# Side-chain substitutions in a minibinder against a Rhodospirillales STAS domain

Target, a STAS domain-containing protein from Rhodospirillales (possibly a single domain of it): MDYAFTTIEGCDGILLSGRCTYEDGTRFHDMLRDWDFAASPKVPIDLRFVTFIDSAAIGMMFILANRCREAGGHIIASGAAPHILRALRRAALDRYMEFR

Starting minibinder of 72 residues: NKNEKEFEKVFELAVKFHKIIKKSGKGDKKAIKKLEKLIKKLKKMKKENSDPLVKAAMEFVYDHIIDVLDSN

Backbone model:
Amino acid sequence: MDYAFTTIEGCDGILLSGRCTYEDGTRFHDMLRDWDFAASPKVPIDLRFVTFIDSAAIGMMFILANRCREAGGHIIASGAAPHILRALRRAALDRYMEFR
Amino acid sequence: NKNEKEFEKVFELAVKFHKIIKKSGKGDKKAIKKLEKLIKKLKKMKKENSDPLVKAAMEFVYDHIIDVLDSN
Repeated sequence: MDYAFTTIEGCDGILLSGRCTYEDGTRFHDMLRDWDFAASPKVPIDLRFVTFIDSAAIGMMFILANRCREAGGHIIASGAAPHILRALRRAALDRYMEFR
Repeated sequence: NKNEKEFEKVFELAVKFHKIIKKSGKGDKKAIKKLEKLIKKLKKMKKENSDPLVKAAMEFVYDHIIDVLDSN
């Protein structure tokens, strides 16, 4: 899993790419540490280049959603391929973040 | 940050789950025992936490482990 902080529709946001798996915990925690949740109440996340997600990576999405909620904000996740979107919806993450 | 601690525990259990299934084949009795231990731990954690987001994360991992156990 790779991440980049970039501009998404005029806001600072996060681009995720590649395979998001149980092996990516360190990189995910680096991303959480480096992102300034207090500076942006909305967190746009681009999922167009995510090719695979496992249940540990879903757990990482819950941690991200909690961090955003604690800062008074929310996540807008966009561009997920159908199989990625199905996994996220099966986990009920659509109750805690917006999917476009 | 009480809930963050619980989310990290759920993440760690999901990592353990994936490591077990990566190393095991279908019908591996040792792997089944390990998965049953994870189920017990998740059930206990779920009873002890009332936050809806933490419970959703626990439910997701629980359901995945059950799916694997039912297919063996």

The site centred on a helical stretch of the target running from Ser55 to Glu70, which presented the nonpolar Ile58, Met60, Phe62 and Ile63. Target Tyr22, His29, Asp54, Arg90 and Tyr96 lay around it, and the binder engaged this surface through helices 1 and 3. All structures were modelled, and every effect on binding is a prediction rather than a measurement. Each mutant was built from and compared with the best design so far, termed the template.

## Packing along the central target helix

The first substitution was binder Ala57 to Gly, in helix 3, where the alanine rested against target Phe62. Predicted binding moved downward relative to the template. No reliable pose emerged, perhaps because glycine both removed a packing methyl group and loosened the helix.

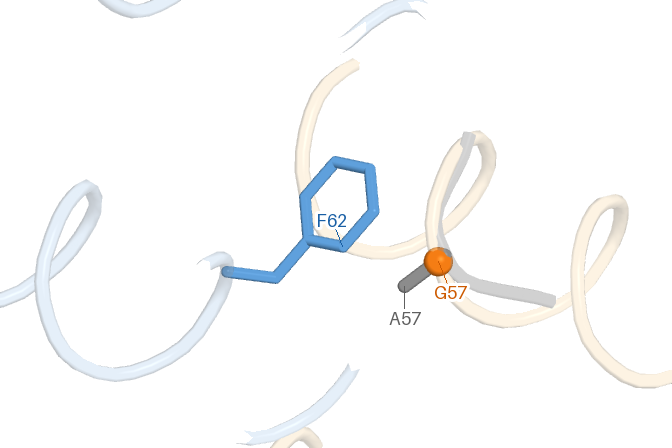
Binder Ala57 to Gly beside target Phe62, with the old side chain in gray, the new one in orange and target residues in blue. These views use one predicted model apiece and draw its polar contacts as dashes; the text counts only contacts that most of the models share.

Binder Glu4 to Ile was combined with Leu53 to Thr. Glu4, in helix 1, formed a salt bridge with target Arg67, while Leu53, in helix 3, lay among target Phe62, Ala65, Asn66, Arg69 and Tyr96. Modelled recognition was poorer than in the template. The complex was uncertain, and the loss of either charge or nonpolar bulk could have been responsible.

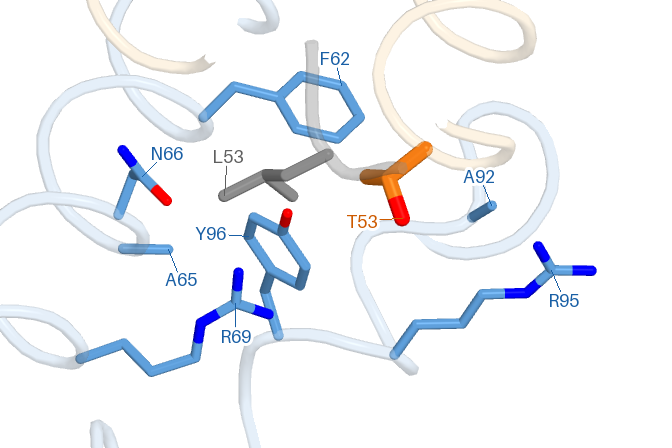
Binder Leu53 to Thr, with target residues including Phe62, Asn66, Arg69 and Tyr96.

In binder helix 1, Asn3 to His accompanied Ala14 to Val. Asn3 only grazed target Asn66 and Arg69, whereas Ala14 sat against target Ala56. The pair was predicted to be detrimental. The binder could not be placed with confidence; valine may have crowded a close approach, although its effect was not isolated.

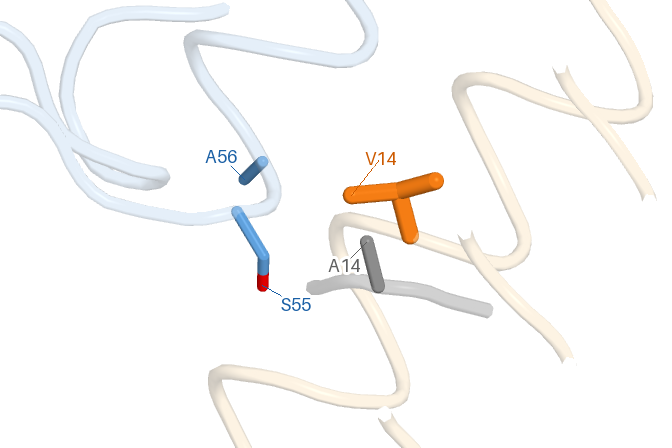
Binder Ala14 to Val near target Ser55 and Ala56.

## The borders of the site

Binder His64 to Val altered a helix 3 residue that leaned on target Ser55. The computed result was a large gain in binding, and this mutant became the template. Valine still touched Ser55, while binder Phe7 lost contact with target Ile63. These contacts do not explain the gain, though a smaller, nonpolar side chain may have been easier to accommodate.

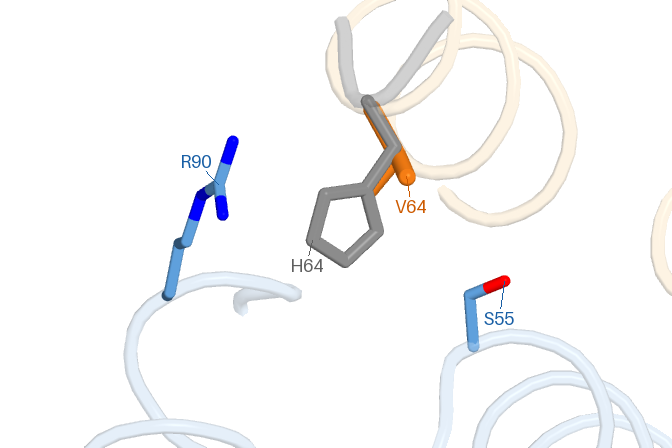
Binder His64 to Val with target Ser55 and Arg90.

Binder Pro52, at the start of helix 3 and now only brushing target Tyr96, was changed to Trp. In the model, binding fell sharply. No dependable pose was obtained, and the bulky indole may have been hard to fit at this edge.

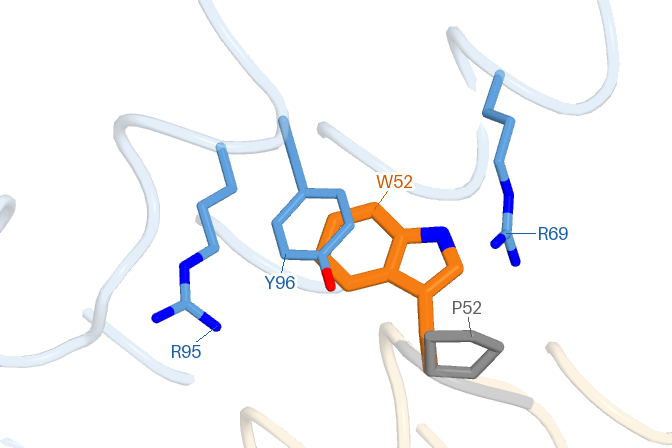
Binder Pro52 to Trp, overlaid on the template pose, with target Arg69, Arg95 and Tyr96.

Binder Lys19 to Arg exchanged one basic residue for another where helix 1 met target Tyr22. Predicted recognition was about equal to that of the template, which was retained. Arginine lay against the same ring, suggesting that either long side chain could serve.

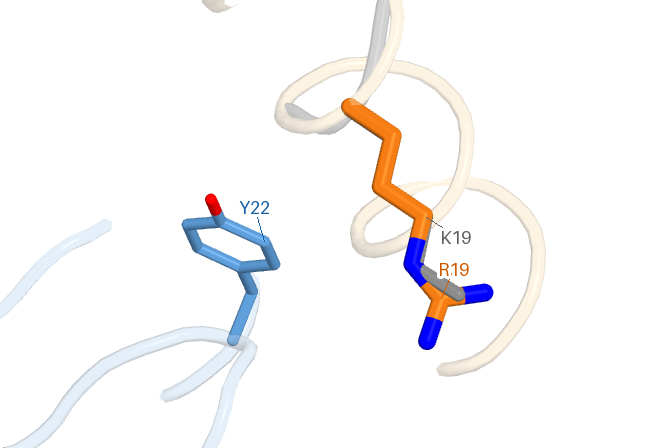
Binder Lys19 to Arg beside target Tyr22.

## Contacts with target Ile58, Phe62 and Arg67

Binder Leu53 to Ile and Phe60 to Gln were made together in helix 3. Leu53 occupied the patch around target Phe62 and Tyr96, and Phe60 covered target Ser55, Ile58, Arg90 and Ala91. The computed verdict was strongly detrimental. The binding mode was left undefined; β-branching at position 53, loss of the ring at position 60, or both may have disturbed packing.

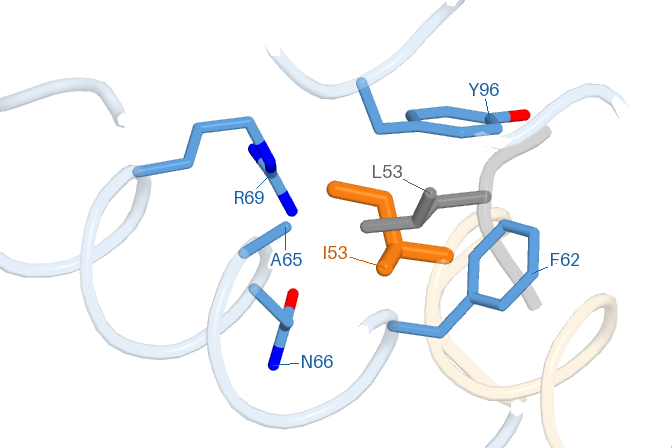
Binder Leu53 to Ile among target Phe62, Ala65, Asn66, Arg69 and Tyr96.

Binder Glu4 to Trp replaced the acid that paired with target Arg67 and lay near target Glu70. The result was a large loss of predicted binding. No trustworthy pose was found. As with the earlier isoleucine, the salt bridge could not form, which suggests that the charge mattered, although tryptophan also added bulk.

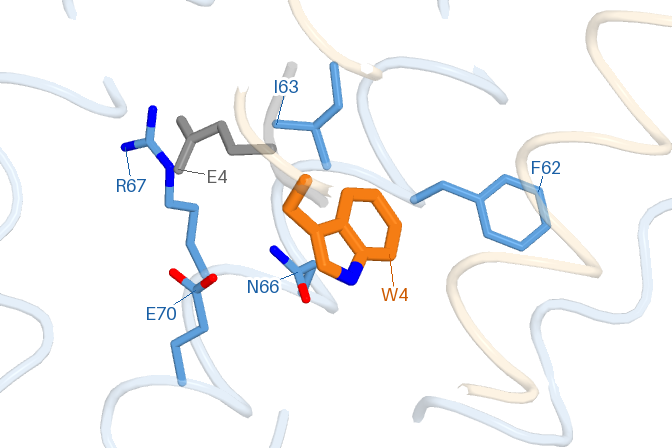
Binder Glu4 to Trp, with target residues including Asn66, Arg67 and Glu70.

## The surface around target Tyr22 and His29

Binder Val15, which contacted target Tyr22 from helix 1, was shortened to Ala. Modelled binding dropped steeply. Alanine scarcely reached target Tyr22 and Ala56. Packing was also lost between binder Glu4 and target Arg67 and between binder Phe11 and target Ile63, while binder Phe7 regained Ile63. The helix may have shifted in this template, so side-chain size alone need not explain the loss.

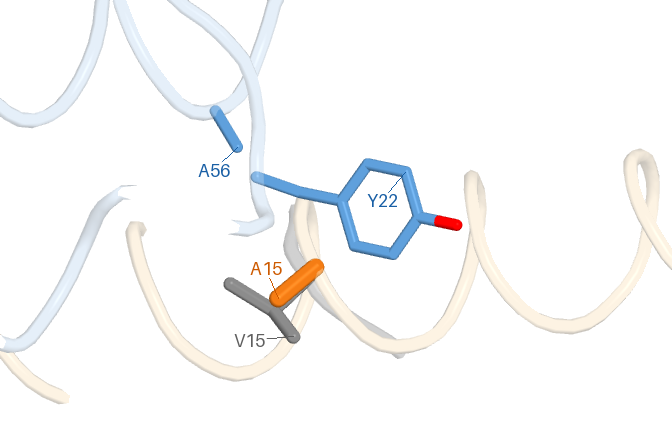
Binder Val15 to Ala with target Tyr22 and Ala56.

Binder Lys22 to Trp, in helix 1, was paired with Asp63 to Gln, in helix 3. Lys22 formed a salt bridge with target Glu23, and Asp63 made marginal contact with target Arg90. Recognition was predicted to be far poorer. Tryptophan merely skimmed target Tyr22, and glutamine found no steady partner. The missing salt bridge is a plausible cause, but neither substitution was examined alone.

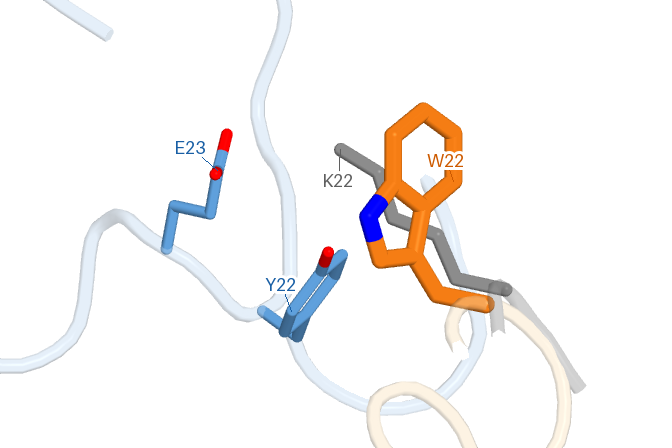
Binder Lys22 to Trp near target Tyr22 and Glu23.

Binder Phe11 to Gly was combined with Leu53 to Ala. Phe11, in helix 1, spanned target Gly25, His29, Ala56, Met60 and Ile63, while Leu53 filled its patch beside target Phe62. The model judged the pair highly detrimental. It gave no settled complex, probably because both helices had surrendered substantial nonpolar surface.

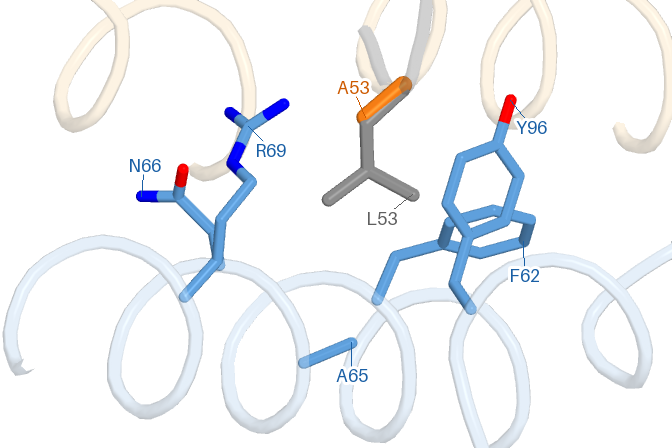
Binder Leu53 to Ala, overlaid on the template pose, with target Phe62, Ala65, Asn66, Arg69 and Tyr96.

## Target Ser55 and its neighbours

Binder His18 to Glu changed a helix 1 residue that touched target Tyr22 and Asp54 and hydrogen-bonded to the side chain and backbone of target Ser55. The outcome was a large gain in predicted binding, and the substitution was carried forward. Glutamate preserved these interactions despite the like charge of Asp54. New packing joined binder Asn1, Phe17 and Lys22 to target Glu70, Ser55 and Tyr22, respectively, while binder Glu4 and Val64 ceased to pack against target Arg67 and Ser55. A carboxylate is a strong hydrogen-bond acceptor and may have suited the backbone amide at the start of the target helix.

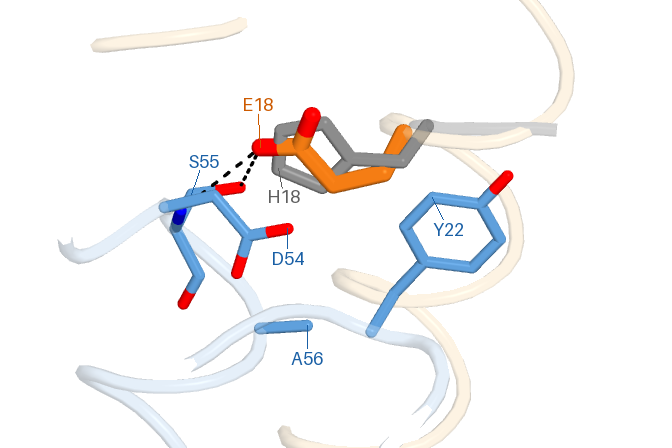
Binder His18 to Glu with target Tyr22, Asp54, Ser55 and Ala56.

Binder Phe7 to Leu accompanied Phe60 to Tyr. Phe7, in helix 1, lay against target Phe62 and Asn66, and Phe60 against target Ser55, Ile58, Arg90 and Ala91. Computed recognition improved, and both substitutions entered the template. Leucine added target Ile63 to its predecessor's contacts, while tyrosine kept the same partners. Binder Glu8 also reached Ile63 and the backbone of binder Pro52 hydrogen-bonded to target Tyr96, although binder Asn1 no longer packed against target Glu70. A closer fit around Ile63 may have helped, but neither substitution can be credited alone.

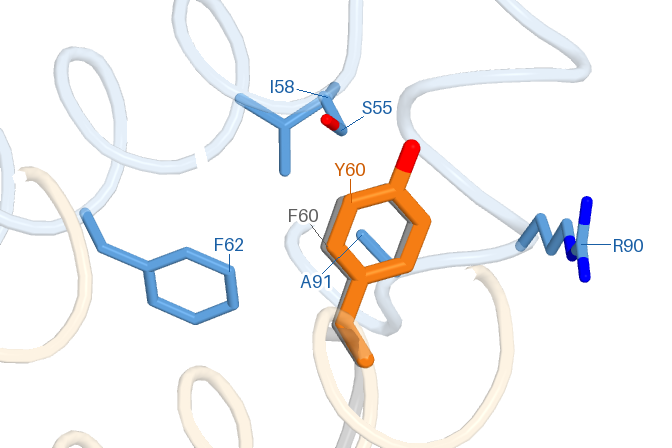
Binder Phe60 to Tyr among target Ser55, Ile58, Phe62, Arg90 and Ala91.

Binder Val15, still against target Tyr22, was next changed to Ser. Predicted binding moved neither clearly up nor down, and valine was kept. Serine made only glancing contact with target Tyr22 and Ala56, and binder Lys22 lost a hydrogen bond to Tyr22. The contacts do not explain why serine was tolerated when alanine was not, although the templates differed.

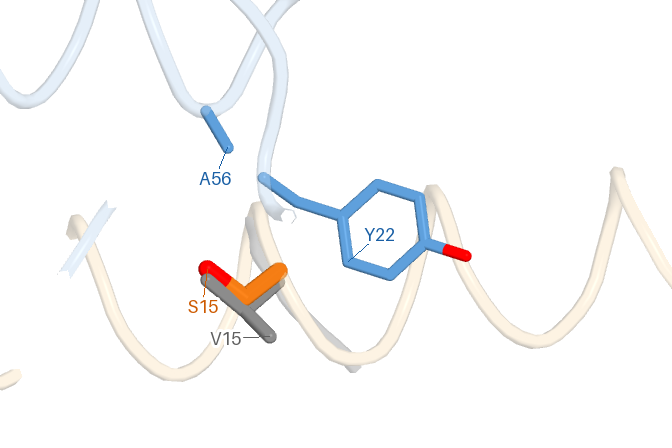
Binder Val15 to Ser with target Tyr22 and Ala56.

## Helix 3 against target Arg90 and Tyr96

Binder Asp67 to Glu lengthened the acid that paired with target Arg90. The change was computed to be inconsequential and was not adopted. The salt bridge persisted, suggesting that either length could deliver the charge.

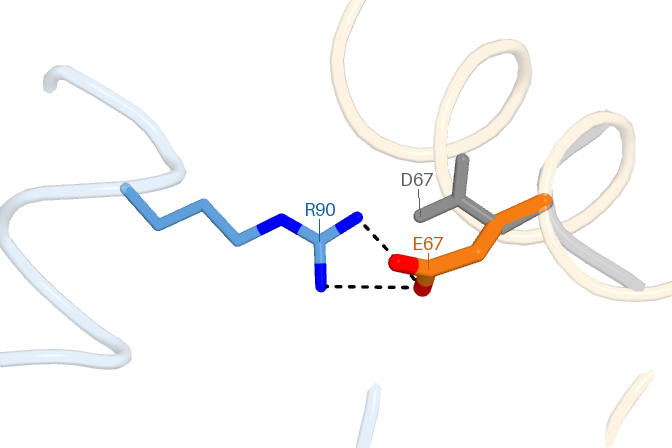
Binder Asp67 to Glu beside target Arg90.

Binder Ala56 to Ile enlarged a side chain resting on target Phe62. Predicted binding was roughly at parity with the template, which stayed in place. Isoleucine additionally reached target Arg95 and Tyr96, and binder Glu4 no longer lay close to target Glu70, but the hydrogen bond from binder Pro52 to Tyr96 disappeared. These effects may have cancelled.

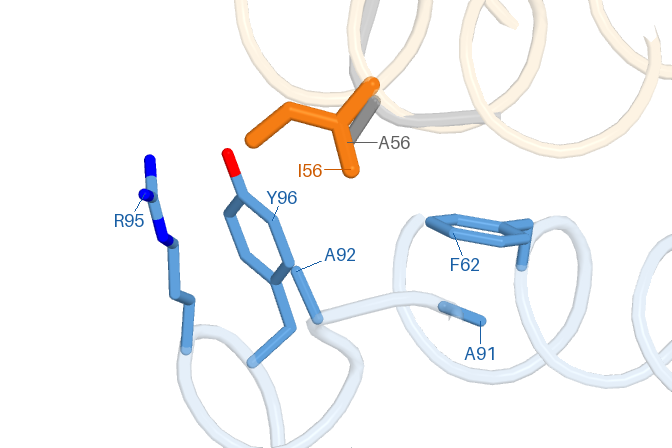
Binder Ala56 to Ile, with target residues including Phe62, Arg95 and Tyr96.

Binder Pro52, whose backbone bonded to target Tyr96, was changed to Asp. Modelled binding stayed about level, and proline was retained. Aspartate kept the backbone bond, added packing and hydrogen bonding with Tyr96, and formed a salt bridge with target Arg69. The cost of removing water from these polar groups may have offset their benefit.

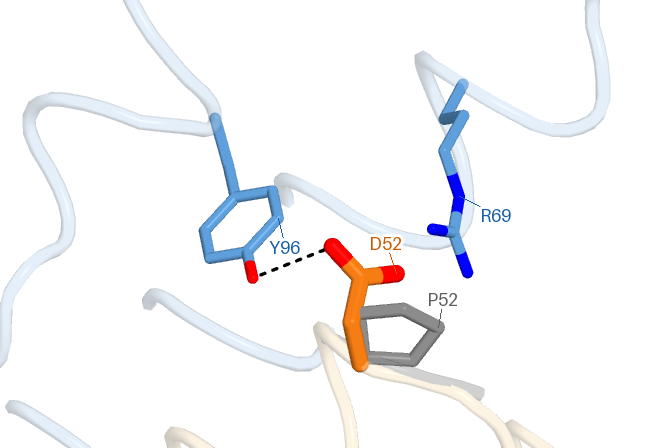
Binder Pro52 to Asp with target Arg69 and Tyr96.

## The interface as a whole

The best design carried Phe7 to Leu, His18 to Glu, Phe60 to Tyr and His64 to Val. It was predicted to bind far better than the starting minibinder, and its interface was modelled with confidence.

Final sequence: NKNEKELEKVFELAVKFEKIIKKSGKGDKKAIKKLEKLIKKLKKMKKENSDPLVKAAMEYVYDVIIDVLDSN

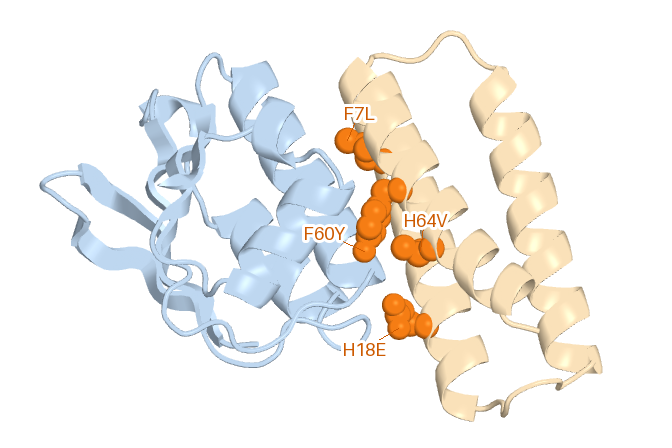
The final complex, with the target in pale blue, the binder in pale orange and the substituted side chains as orange spheres.

The predictions favored a nonpolar core in which binder Leu7, Phe11 and Leu53 covered the surface around target Met60, Phe62 and Ile63, with an aromatic residue at binder position 60 over target Ile58. Alanine remained suitable at binder positions 14 and 57, whereas position 56 also accepted isoleucine. Much of this evidence came from paired substitutions. The clearest individual preferences were for glutamate at binder position 18, hydrogen-bonded to target Ser55, and for valine over histidine at position 64.

Around this core, the favored design paired binder Glu4, Lys22, Asp51 and Asp67 with target Arg67, Glu23, Arg69 and Arg90, respectively. Lysine or arginine served at binder position 19, and valine was the safest choice at position 15, both against target Tyr22. The predictions argued against glycine in the binder's contact helices, against shrinking Phe11 and Leu53 together, and against the mutants carrying tryptophan at position 4, 22 or 52. Extra contacts near target Tyr96 did not by themselves raise expected affinity.